# Fitting a nanobody to the loops of a DUF4326 protein

A site built mostly from loops poses an awkward chemical problem. Its exposed backbone needs hydrogen-bond partners to replace water, while its side chains make demands of their own. On this target, a DUF4326 domain-containing protein, lysines and arginines lay beside greasy residues, and a nanobody had to accommodate both.

Target sequence: MCKVYNLKTDNIPPSAVYCGRGSRFGNPFKIGVDGTRKQVIERFKNEILPTLDVSELKGKDLVCFCKPLPCHCDAILEKANTPTLEI

Starting nanobody: QVQLQESGGGLVQPGGSLRLSCAASGFTDYDAIDYWVRQAPEKGLEWVSVISDRNGNSYYADSVKGRFTVSRDNAKNTLYLQMNSLKPEDAAQYYCAKLWEDEEGRDKDVRGQGTQVTVSS

The two are predicted to dock like this:
């Protein structure tokens, strides 16, 4: 089962992919500027994630620095590992 | 007010090495994350490396893994990027950045002005 690791506190597998700020998977919305933690995560899910190509992250663990608090990487993990509908 | 100053860029031949520095001033704090990004003229920003101030855990983009090493000297509040085996595709403006949360849980980040790395071909 893929999971989200915290760079600050965890021993992190070498295969994990950094998805924090600076990377193209980072959340551009800032807590305290663009909303609360919940709000900036929801904004990321609604405004950024739908157009973000996360296919390379399928089956991969992710790295950020928020856990155990919620972060945008939870939504990335879900999207990357949800089967794509084919027609 | 936190300010970052990069240095150490320059012109090198392919296969050469450079060491970039990023000195921070005005930082008083907390579990920061430091990272390097780079930008070549016809490309967007590309993440290069990240390190946690707390424990030194670090990660690298696949394109630089095994060639670049990120490190910190916490006593000097300075971030380093050792770049070995440089390739023409590494030529870019390199920026350091620092990310942290203030006492109220607000996201803070700053980015330096950058230092140019040129790899002759």
């Amino acid at each position: 089962m893929c999971k989200v690791y915290n760079l600050k506190t965890d021993n992190i597998p070498p295969s994990a992919v950094y998805c924090g700020r600076g990377s193209r998977f980072g959340n551009p919305f800032k807590i305290g500027v663009d909303g609360t933690r919940k709000q900036v995560i929801e904004r990321f899910k609604n405004e950024i994630l739908p157009t973000l190509d996360v296919s390379e992250l399928k089956g991969k663990d992710l790295v950020c620095f928020c856990k155990p608090l919620p972060c945008h990487c939870d939504a990335i993990l879900e999207k990357a590992n949800t089967p794509t509908l084919e027609i | 007010q936190v300010q970052l100053q990069e240095s150490g860029g320059g012109l090198v031949q392919p296969g050469g090495s450079l060491r970039l520095s990023c000195a921070a001033s005005g930082f008083t704090d907390y579990d920061a994350i430091d990272y390097w990004v780079r930008q070549a003229p016809e490309k967007g920003l590309e993440w290069v490396s990240v390190i946690s101030d707390r424990n030194g855990n670090s990660y690298y983009a696949d394109s630089v893994k095994g060639r670049f090493t990120v490190s910190r000297d916490n006593a000097k509040n300075t971030l380093y990027l050792q770049m070995n085996s440089l390739k023409p595709e590494d030529a870019a403006q390199y920026y350091c950045a620092k990310l942290w949360e203030d006492e109220e849980g607000r996201d803070k980040d700053v980015r330096g002005q950058g230092t140019q790395v040129t790899v002759s071909s």

All structures and outcomes here were computed predictions, not measurements. Residues are numbered sequentially along each chain, without an antibody numbering scheme.

In the starting model, the binder's CDR1 and CDR2 loops gathered around target Leu7 and Lys8, while acidic residues in CDR3 met target Arg21, Lys30 and Arg37. Each step made swaps in the best binder so far, the current lead, and was judged against it.

## 1. L99F, G105L and R106K

With L99F, G105L and R106K in CDR3, predicted binding improved, and this variant became the current lead. Binder Phe99 kept leucine's partners, target Arg21 and Phe65, and an aromatic ring can suit both. Binder Leu105 only grazed target Ile31, Lys106 stayed against target Gly32, and Asp109 lost its salt bridge to target Lys30. The ring was a plausible contributor, but no swap was isolated.

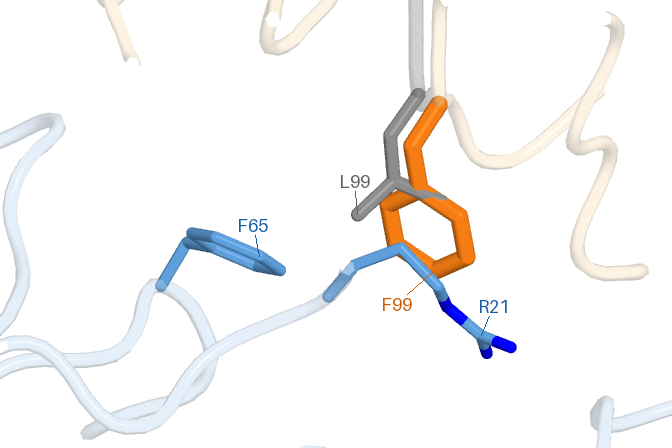
L99F beside target Arg21 and Phe65, with the old side chain gray, the new one orange and target residues blue. Here and below, any dashes link polar atoms that lie close in one sampled model; the text goes by what most predictions agree on, which may be fewer bonds.

## 2. Y35T and F99D

Introducing Y35T in CDR1 and F99D in CDR3 lowered the predicted affinity. Binder Thr35 lost tyrosine's contacts with target Arg21 and Gly22, and Asp99 found no steady partner. The nanobody shifted, gaining a salt bridge from its Asp34 to target Lys8 but losing the contacts of its Ile33. Removing both rings probably left too little surface against the target.

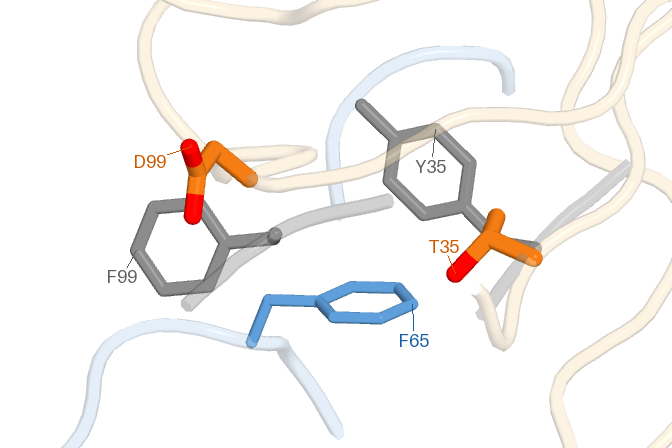
Y35T and F99D near target Phe65, with the old binder laid onto the new pose.

## 3. S52L, N55F and K106W

The variant carrying S52L, N55F and K106W lost a great deal of predicted strength and could not be placed reliably. In the lead's CDR2, Ser52 and Asn55 sat against target Leu7 and Lys8, with Asn55 hydrogen-bonding to their backbone. Phenylalanine's side chain cannot make those bonds, though added bulk at any of these positions could also have hurt.

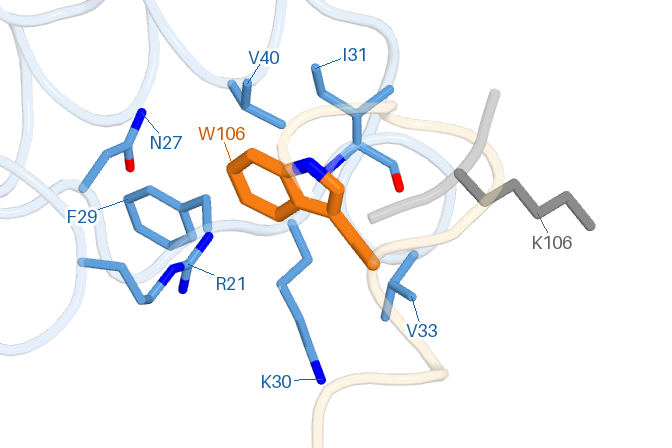
K106W laid onto the earlier pose, near target Phe29, Lys30 and Ile31.

## 4. K106P

K106P, alone in CDR3, was predicted to make a worse binder. Proline rested against target Gly32 just as lysine had, so the contacts did not explain the drop. Its rigid backbone may have suited the loop poorly.

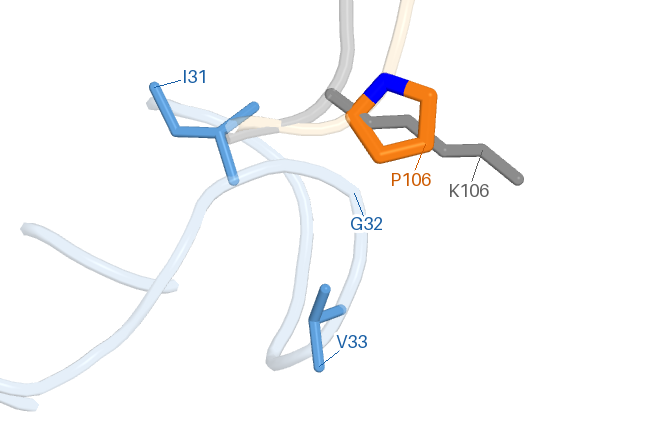
K106P beside target Ile31, Gly32 and Val33.

## 5. I33L, K106Y and D109E

With I33L, K106Y and D109E, the modelled grip was weaker than the current lead's. Binder Leu33 traded target Lys8 for Leu7, and binder Tyr106 added contact with target Ile31. The longer Glu109 moved its salt bridge from target Arg21 to Lys30, showing that keeping a charge need not keep its partner.

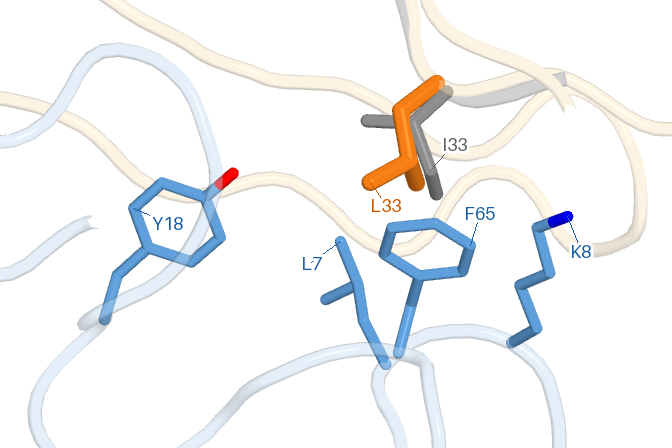
I33L among target Leu7, Lys8, Tyr18 and Phe65.

## 6. V50M, R54D and D107R

V50M, R54D and D107R badly impaired predicted binding, leaving no trustworthy pose. Binder Asp107 had paired with target Arg21 and hydrogen-bonded to the backbone of target Ile31, so arginine there would bring like charges together. The CDR2 swaps also altered residues that had touched target Leu7, Tyr18 and Lys8, and may have shared the blame.

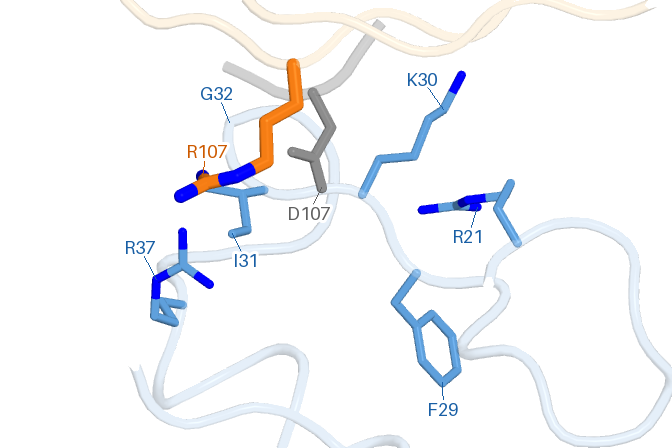
D107R laid onto the earlier pose, near target Arg21, Lys30 and Ile31.

## 7. I33L and V50W

Introducing I33L and V50W cut the computed affinity sharply. Binder Leu33 added target Leu7 to its contacts, while Trp50 kept valine's partners and hydrogen-bonded to the backbone of target Arg21. However, binder Tyr35 lost target Arg21 and Gly22, and framework Trp47 lost target Ser23. The large indole probably made its contacts at its neighbours' expense.

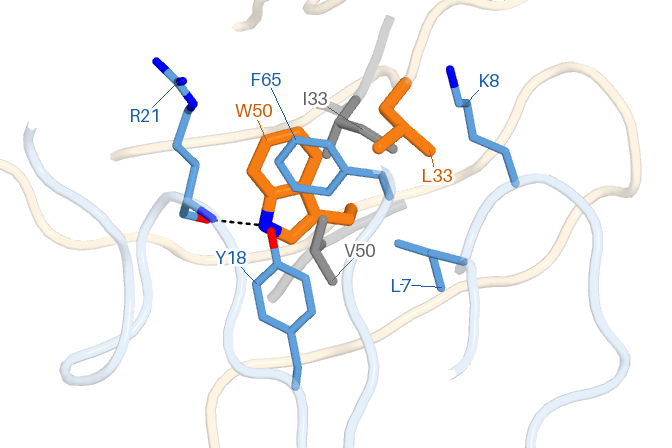
V50W and I33L with target Leu7, Lys8, Tyr18, Arg21 and Phe65.

## 8. N57K, K106Y and D107E

With N57K, K106Y and D107E, the predicted interaction lost strength. In CDR2, Lys57 gave up asparagine's hydrogen bond to the backbone of target Leu7 and reached target Asn11 instead. Binder Tyr106 and Glu107 kept their predecessors' contacts, but nearby Asp109 let go of target Arg21. Either loss could have mattered.

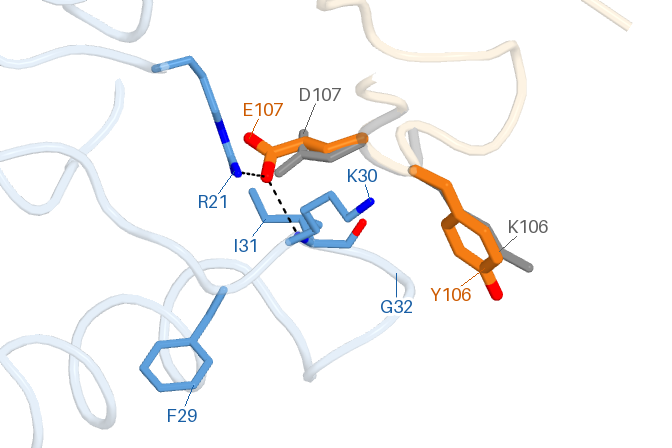
D107E and K106Y near target Arg21, Lys30, Ile31 and Gly32.

## 9. Y59G

Y59G in CDR2 was predicted to make a better binder and was carried forward. Tyrosine had touched target Ile12, Ala16, Tyr18 and Val63 and hydrogen-bonded to the backbone of target Pro13. Glycine made no steady contact, and binder Asp107 also lost its salt bridge to target Arg21. These losses did not explain the gain, although the rigid ring may have fitted with some strain.

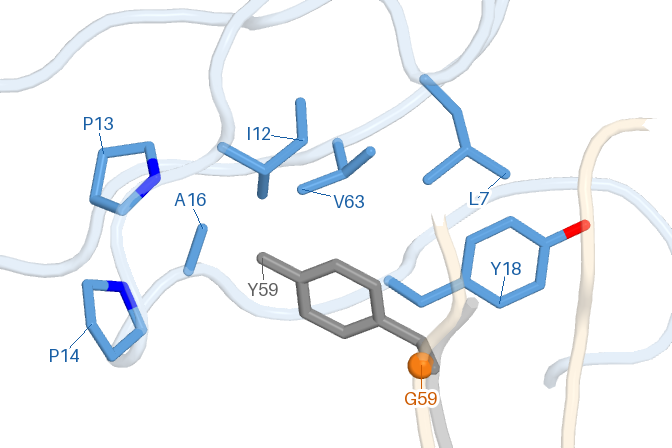
Y59G beside target Ile12, Pro13, Ala16, Tyr18 and Val63.

## 10. D29F and G59M

With D29F and G59M, the modelled grip was about as strong as before, and the lead was retained. Binder Met59 reached a greasy patch of target Leu7, Ile12, Val17, Tyr18 and Val63. In CDR1, position 29 still had no steady partner, and Asp31 lost its hold on target Lys8. Gain and loss may have cancelled.

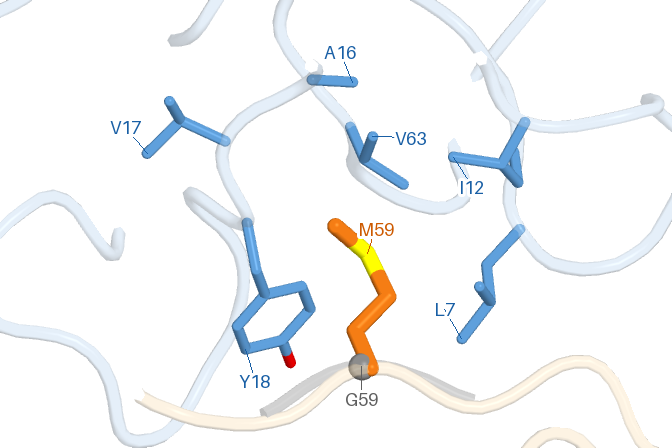
G59M among target Leu7, Ile12, Val17, Tyr18 and Val63.

## 11. V50F and N55W

V50F and N55W, both in CDR2, severely impaired predicted binding, and no dependable pose emerged. Binder Val50 had nestled against target Leu7 and Tyr18, while Asn55 had bonded to the target backbone at Leu7 and Lys8. Large rings probably overfilled this region or cost it those hydrogen bonds.

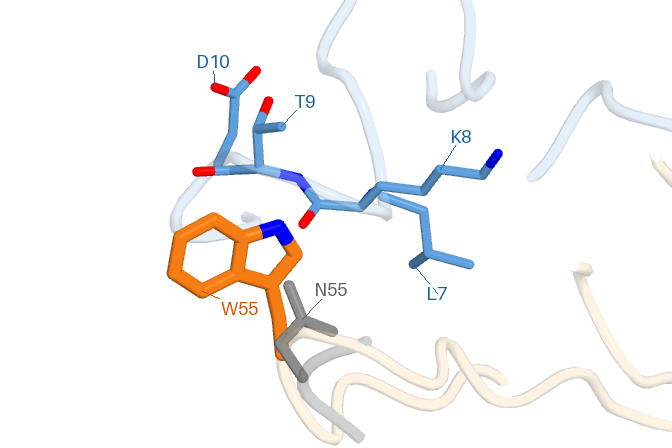
N55W laid onto the earlier pose, near target Leu7, Lys8, Thr9 and Asp10.

## 12. I33L, L105V and D107N

Introducing I33L, L105V and D107N reduced the expected affinity. Binder Leu33 lost target Lys8, Val105 remained at the fringe, and Asn107 preserved the hydrogen bonds to target Ile31. Binder Glu101 gained a salt bridge to target Arg37. The altered branching at 33, or the missing negative charge beside a basic surface, may have outweighed that gain.

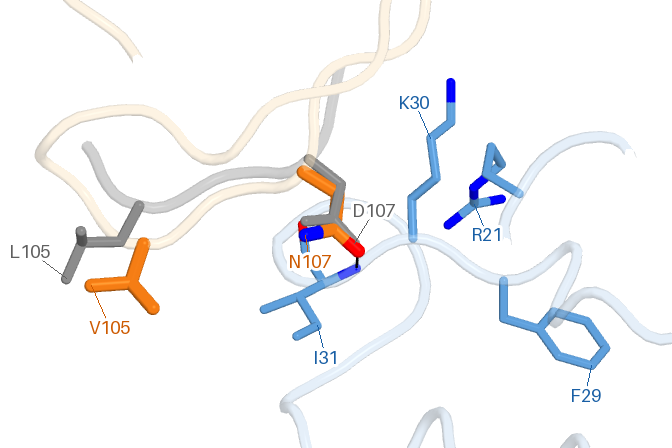
D107N and L105V near target Arg21, Phe29, Lys30 and Ile31.

## 13. R54Q, N57L and F99Y

The variant with R54Q, N57L and F99Y lost much of its predicted strength. Binder Gln54 no longer held target Lys8, and Leu57 exchanged hydrogen bonds to the backbone of target Leu7 and Asp10 for contact with Ile12. Binder Tyr99 kept phenylalanine's partners and CDR3 gained salt bridges, making the CDR2 losses the likelier cause.

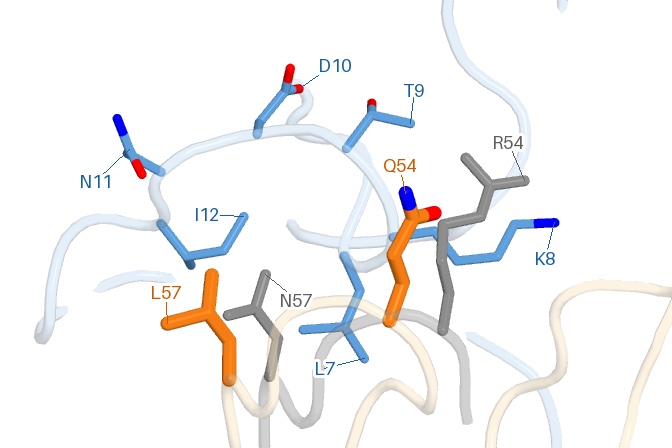
N57L and R54Q along the target stretch from Leu7 to Ile12.

## 14. I51N, N55D and D107Y

I51N, N55D and D107Y were predicted to make a far worse binder, with no reliable placement. Binder Ile51 had only brushed target Leu7 but may have supported CDR2 from within. Aspartate at 55 lacked asparagine's hydrogen-bond donor, and tyrosine at 107 put a bulky ring where a small acid had met the backbone of target Ile31. Any of these could have contributed.

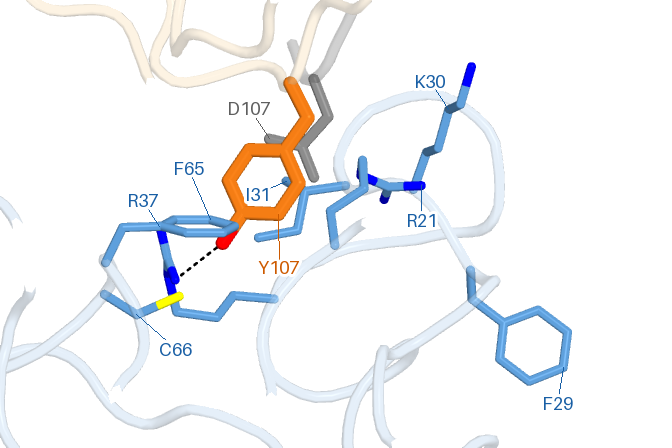
D107Y near target Arg21, Lys30, Ile31 and Phe65.

## 15. S58T, F99V and D109A

With S58T, F99V and D109A, the modelled grip was much weaker. Binder Thr58 stayed peripheral, and Val99 still met target Arg21 and Phe65, though with a smaller side chain. Ala109 could not keep aspartate's salt bridge to target Arg21. New bridges from binder Glu101 and Asp107 apparently did not compensate for trimming the ring and the acid.

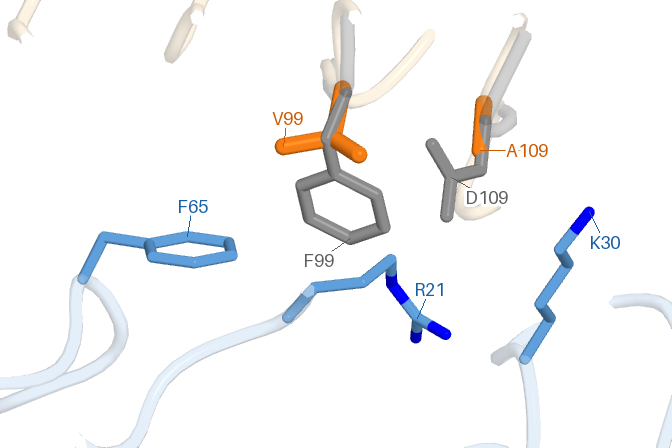
F99V and D109A beside target Arg21, Lys30 and Phe65.

## 16. A32S and S58T

A32S in CDR1 and S58T in CDR2 left predicted binding essentially unchanged, and neither was kept. Position 32 had no steady target contact before or after, and position 58 only skimmed target Leu7. Such mild changes at the margin presumably had little to disturb.

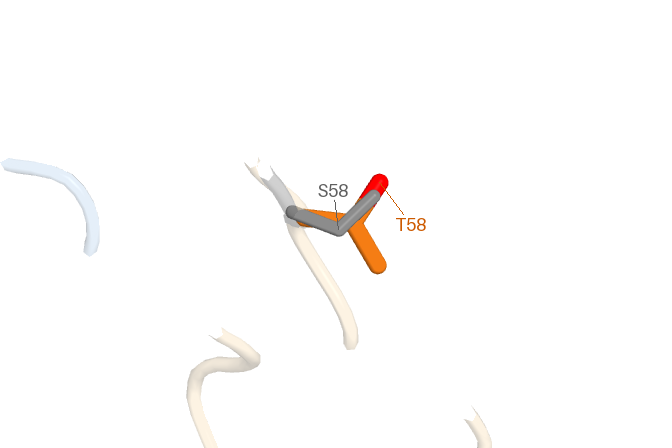
S58T, with no target residue close enough to be drawn.

## 17. G59M and E103K

Introducing G59M and E103K improved the predicted affinity, giving a new lead. Binder Met59 lay against target Leu7, Ile12, Ala16, Val17, Tyr18 and Val63, where its flexible chain may have fitted better than the original tyrosine. In CDR3, position 103 had no steady contact with either charge. Methionine offered the visible explanation, but it had brought no net gain alongside D29F, so the credit belonged to the pair.

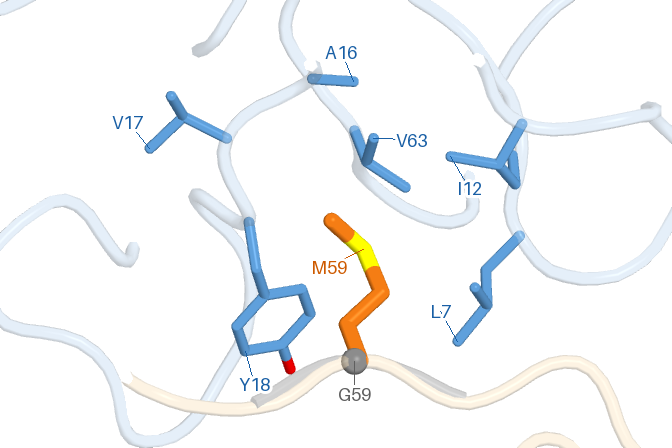
G59M with target Leu7, Ile12, Ala16, Val17, Tyr18 and Val63.

## 18. I33M and F99W

With I33M and F99W, the computed interaction lost strength. Binder Met33 added target Leu7 to its contacts, and Trp99 stayed against target Arg21 and Phe65. Meanwhile, target Lys8 lost its hydrogen bond with the backbone of binder Asp31 and its contact with binder Arg54. The longer side chains may have nudged those neighbours away.

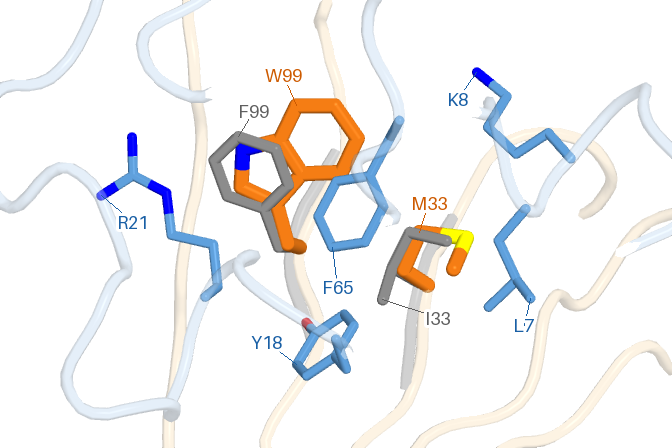
I33M and F99W among target Leu7, Lys8, Tyr18, Arg21 and Phe65.

## 19. S52G, D107L and D109L

S52G, D107L and D109L were predicted to make a much worse binder. Gly52 kept little of serine's contact with target Leu7. Both new leucines touched target Lys30, but the salt bridges to target Arg21 vanished, as did the side-chain hydrogen bond to target Ile31. Greasy contact seemed a poor substitute for charge pairing here.

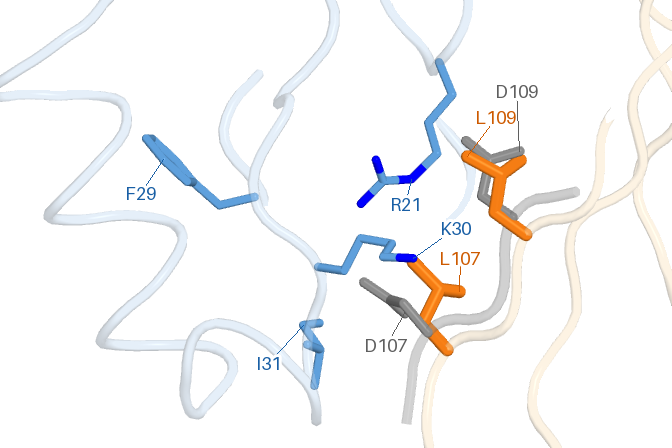
D107L and D109L near target Arg21, Phe29, Lys30 and Ile31.

## The resulting design

The best design came from step 17 and was predicted to bind far better than the start. It carried Y59M (by way of glycine), L99F, E103K, G105L and R106K.

Final nanobody: QVQLQESGGGLVQPGGSLRLSCAASGFTDYDAIDYWVRQAPEKGLEWVSVISDRNGNSMYADSVKGRFTVSRDNAKNTLYLQMNSLKPEDAAQYYCAKFWEDKELKDKDVRGQGTQVTVSS

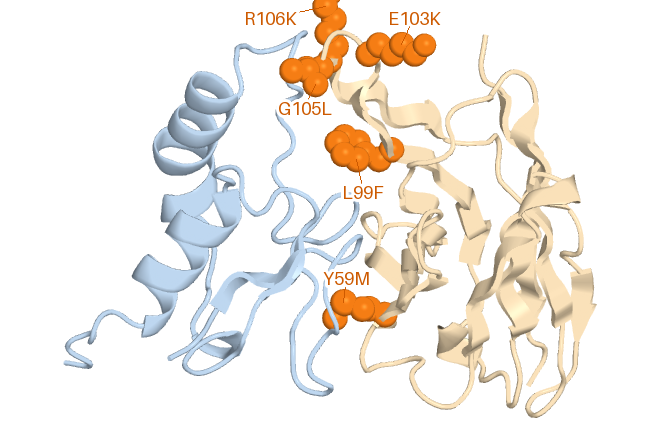
The final complex, with the target pale blue, the binder pale orange and side chains that differ from the start as orange spheres.

## What this target wants from a binder

Around target Leu7 and Lys8, the predictions favored binder Ile33, compact residues at 50 and 52, and asparagines at 55 and 57 to hydrogen-bond with exposed backbone. Binder Asp31 and Arg54 flanked that lysine. At the greasy patch around target Ile12 and Val63, glycine at binder position 59 beat tyrosine, and the best design carried a flexible methionine, together with Lys103 in CDR3.

Around target Arg21, they favored rings and short acids: binder Tyr35 and Phe99 for surface contact, and Asp107 and Asp109 for salt bridges, with Asp107 also holding the backbone of target Ile31.

The predictions disfavored variants with bulky residues at 50 or 55, proline at 106, or replacements for Ile33, Asn57, Phe99, Asp107 or Asp109. Most of those swaps came in groups, so their individual costs remained uncertain. Across the site, extra contact tended not to help when it came at the expense of a neighbour's hold on the target.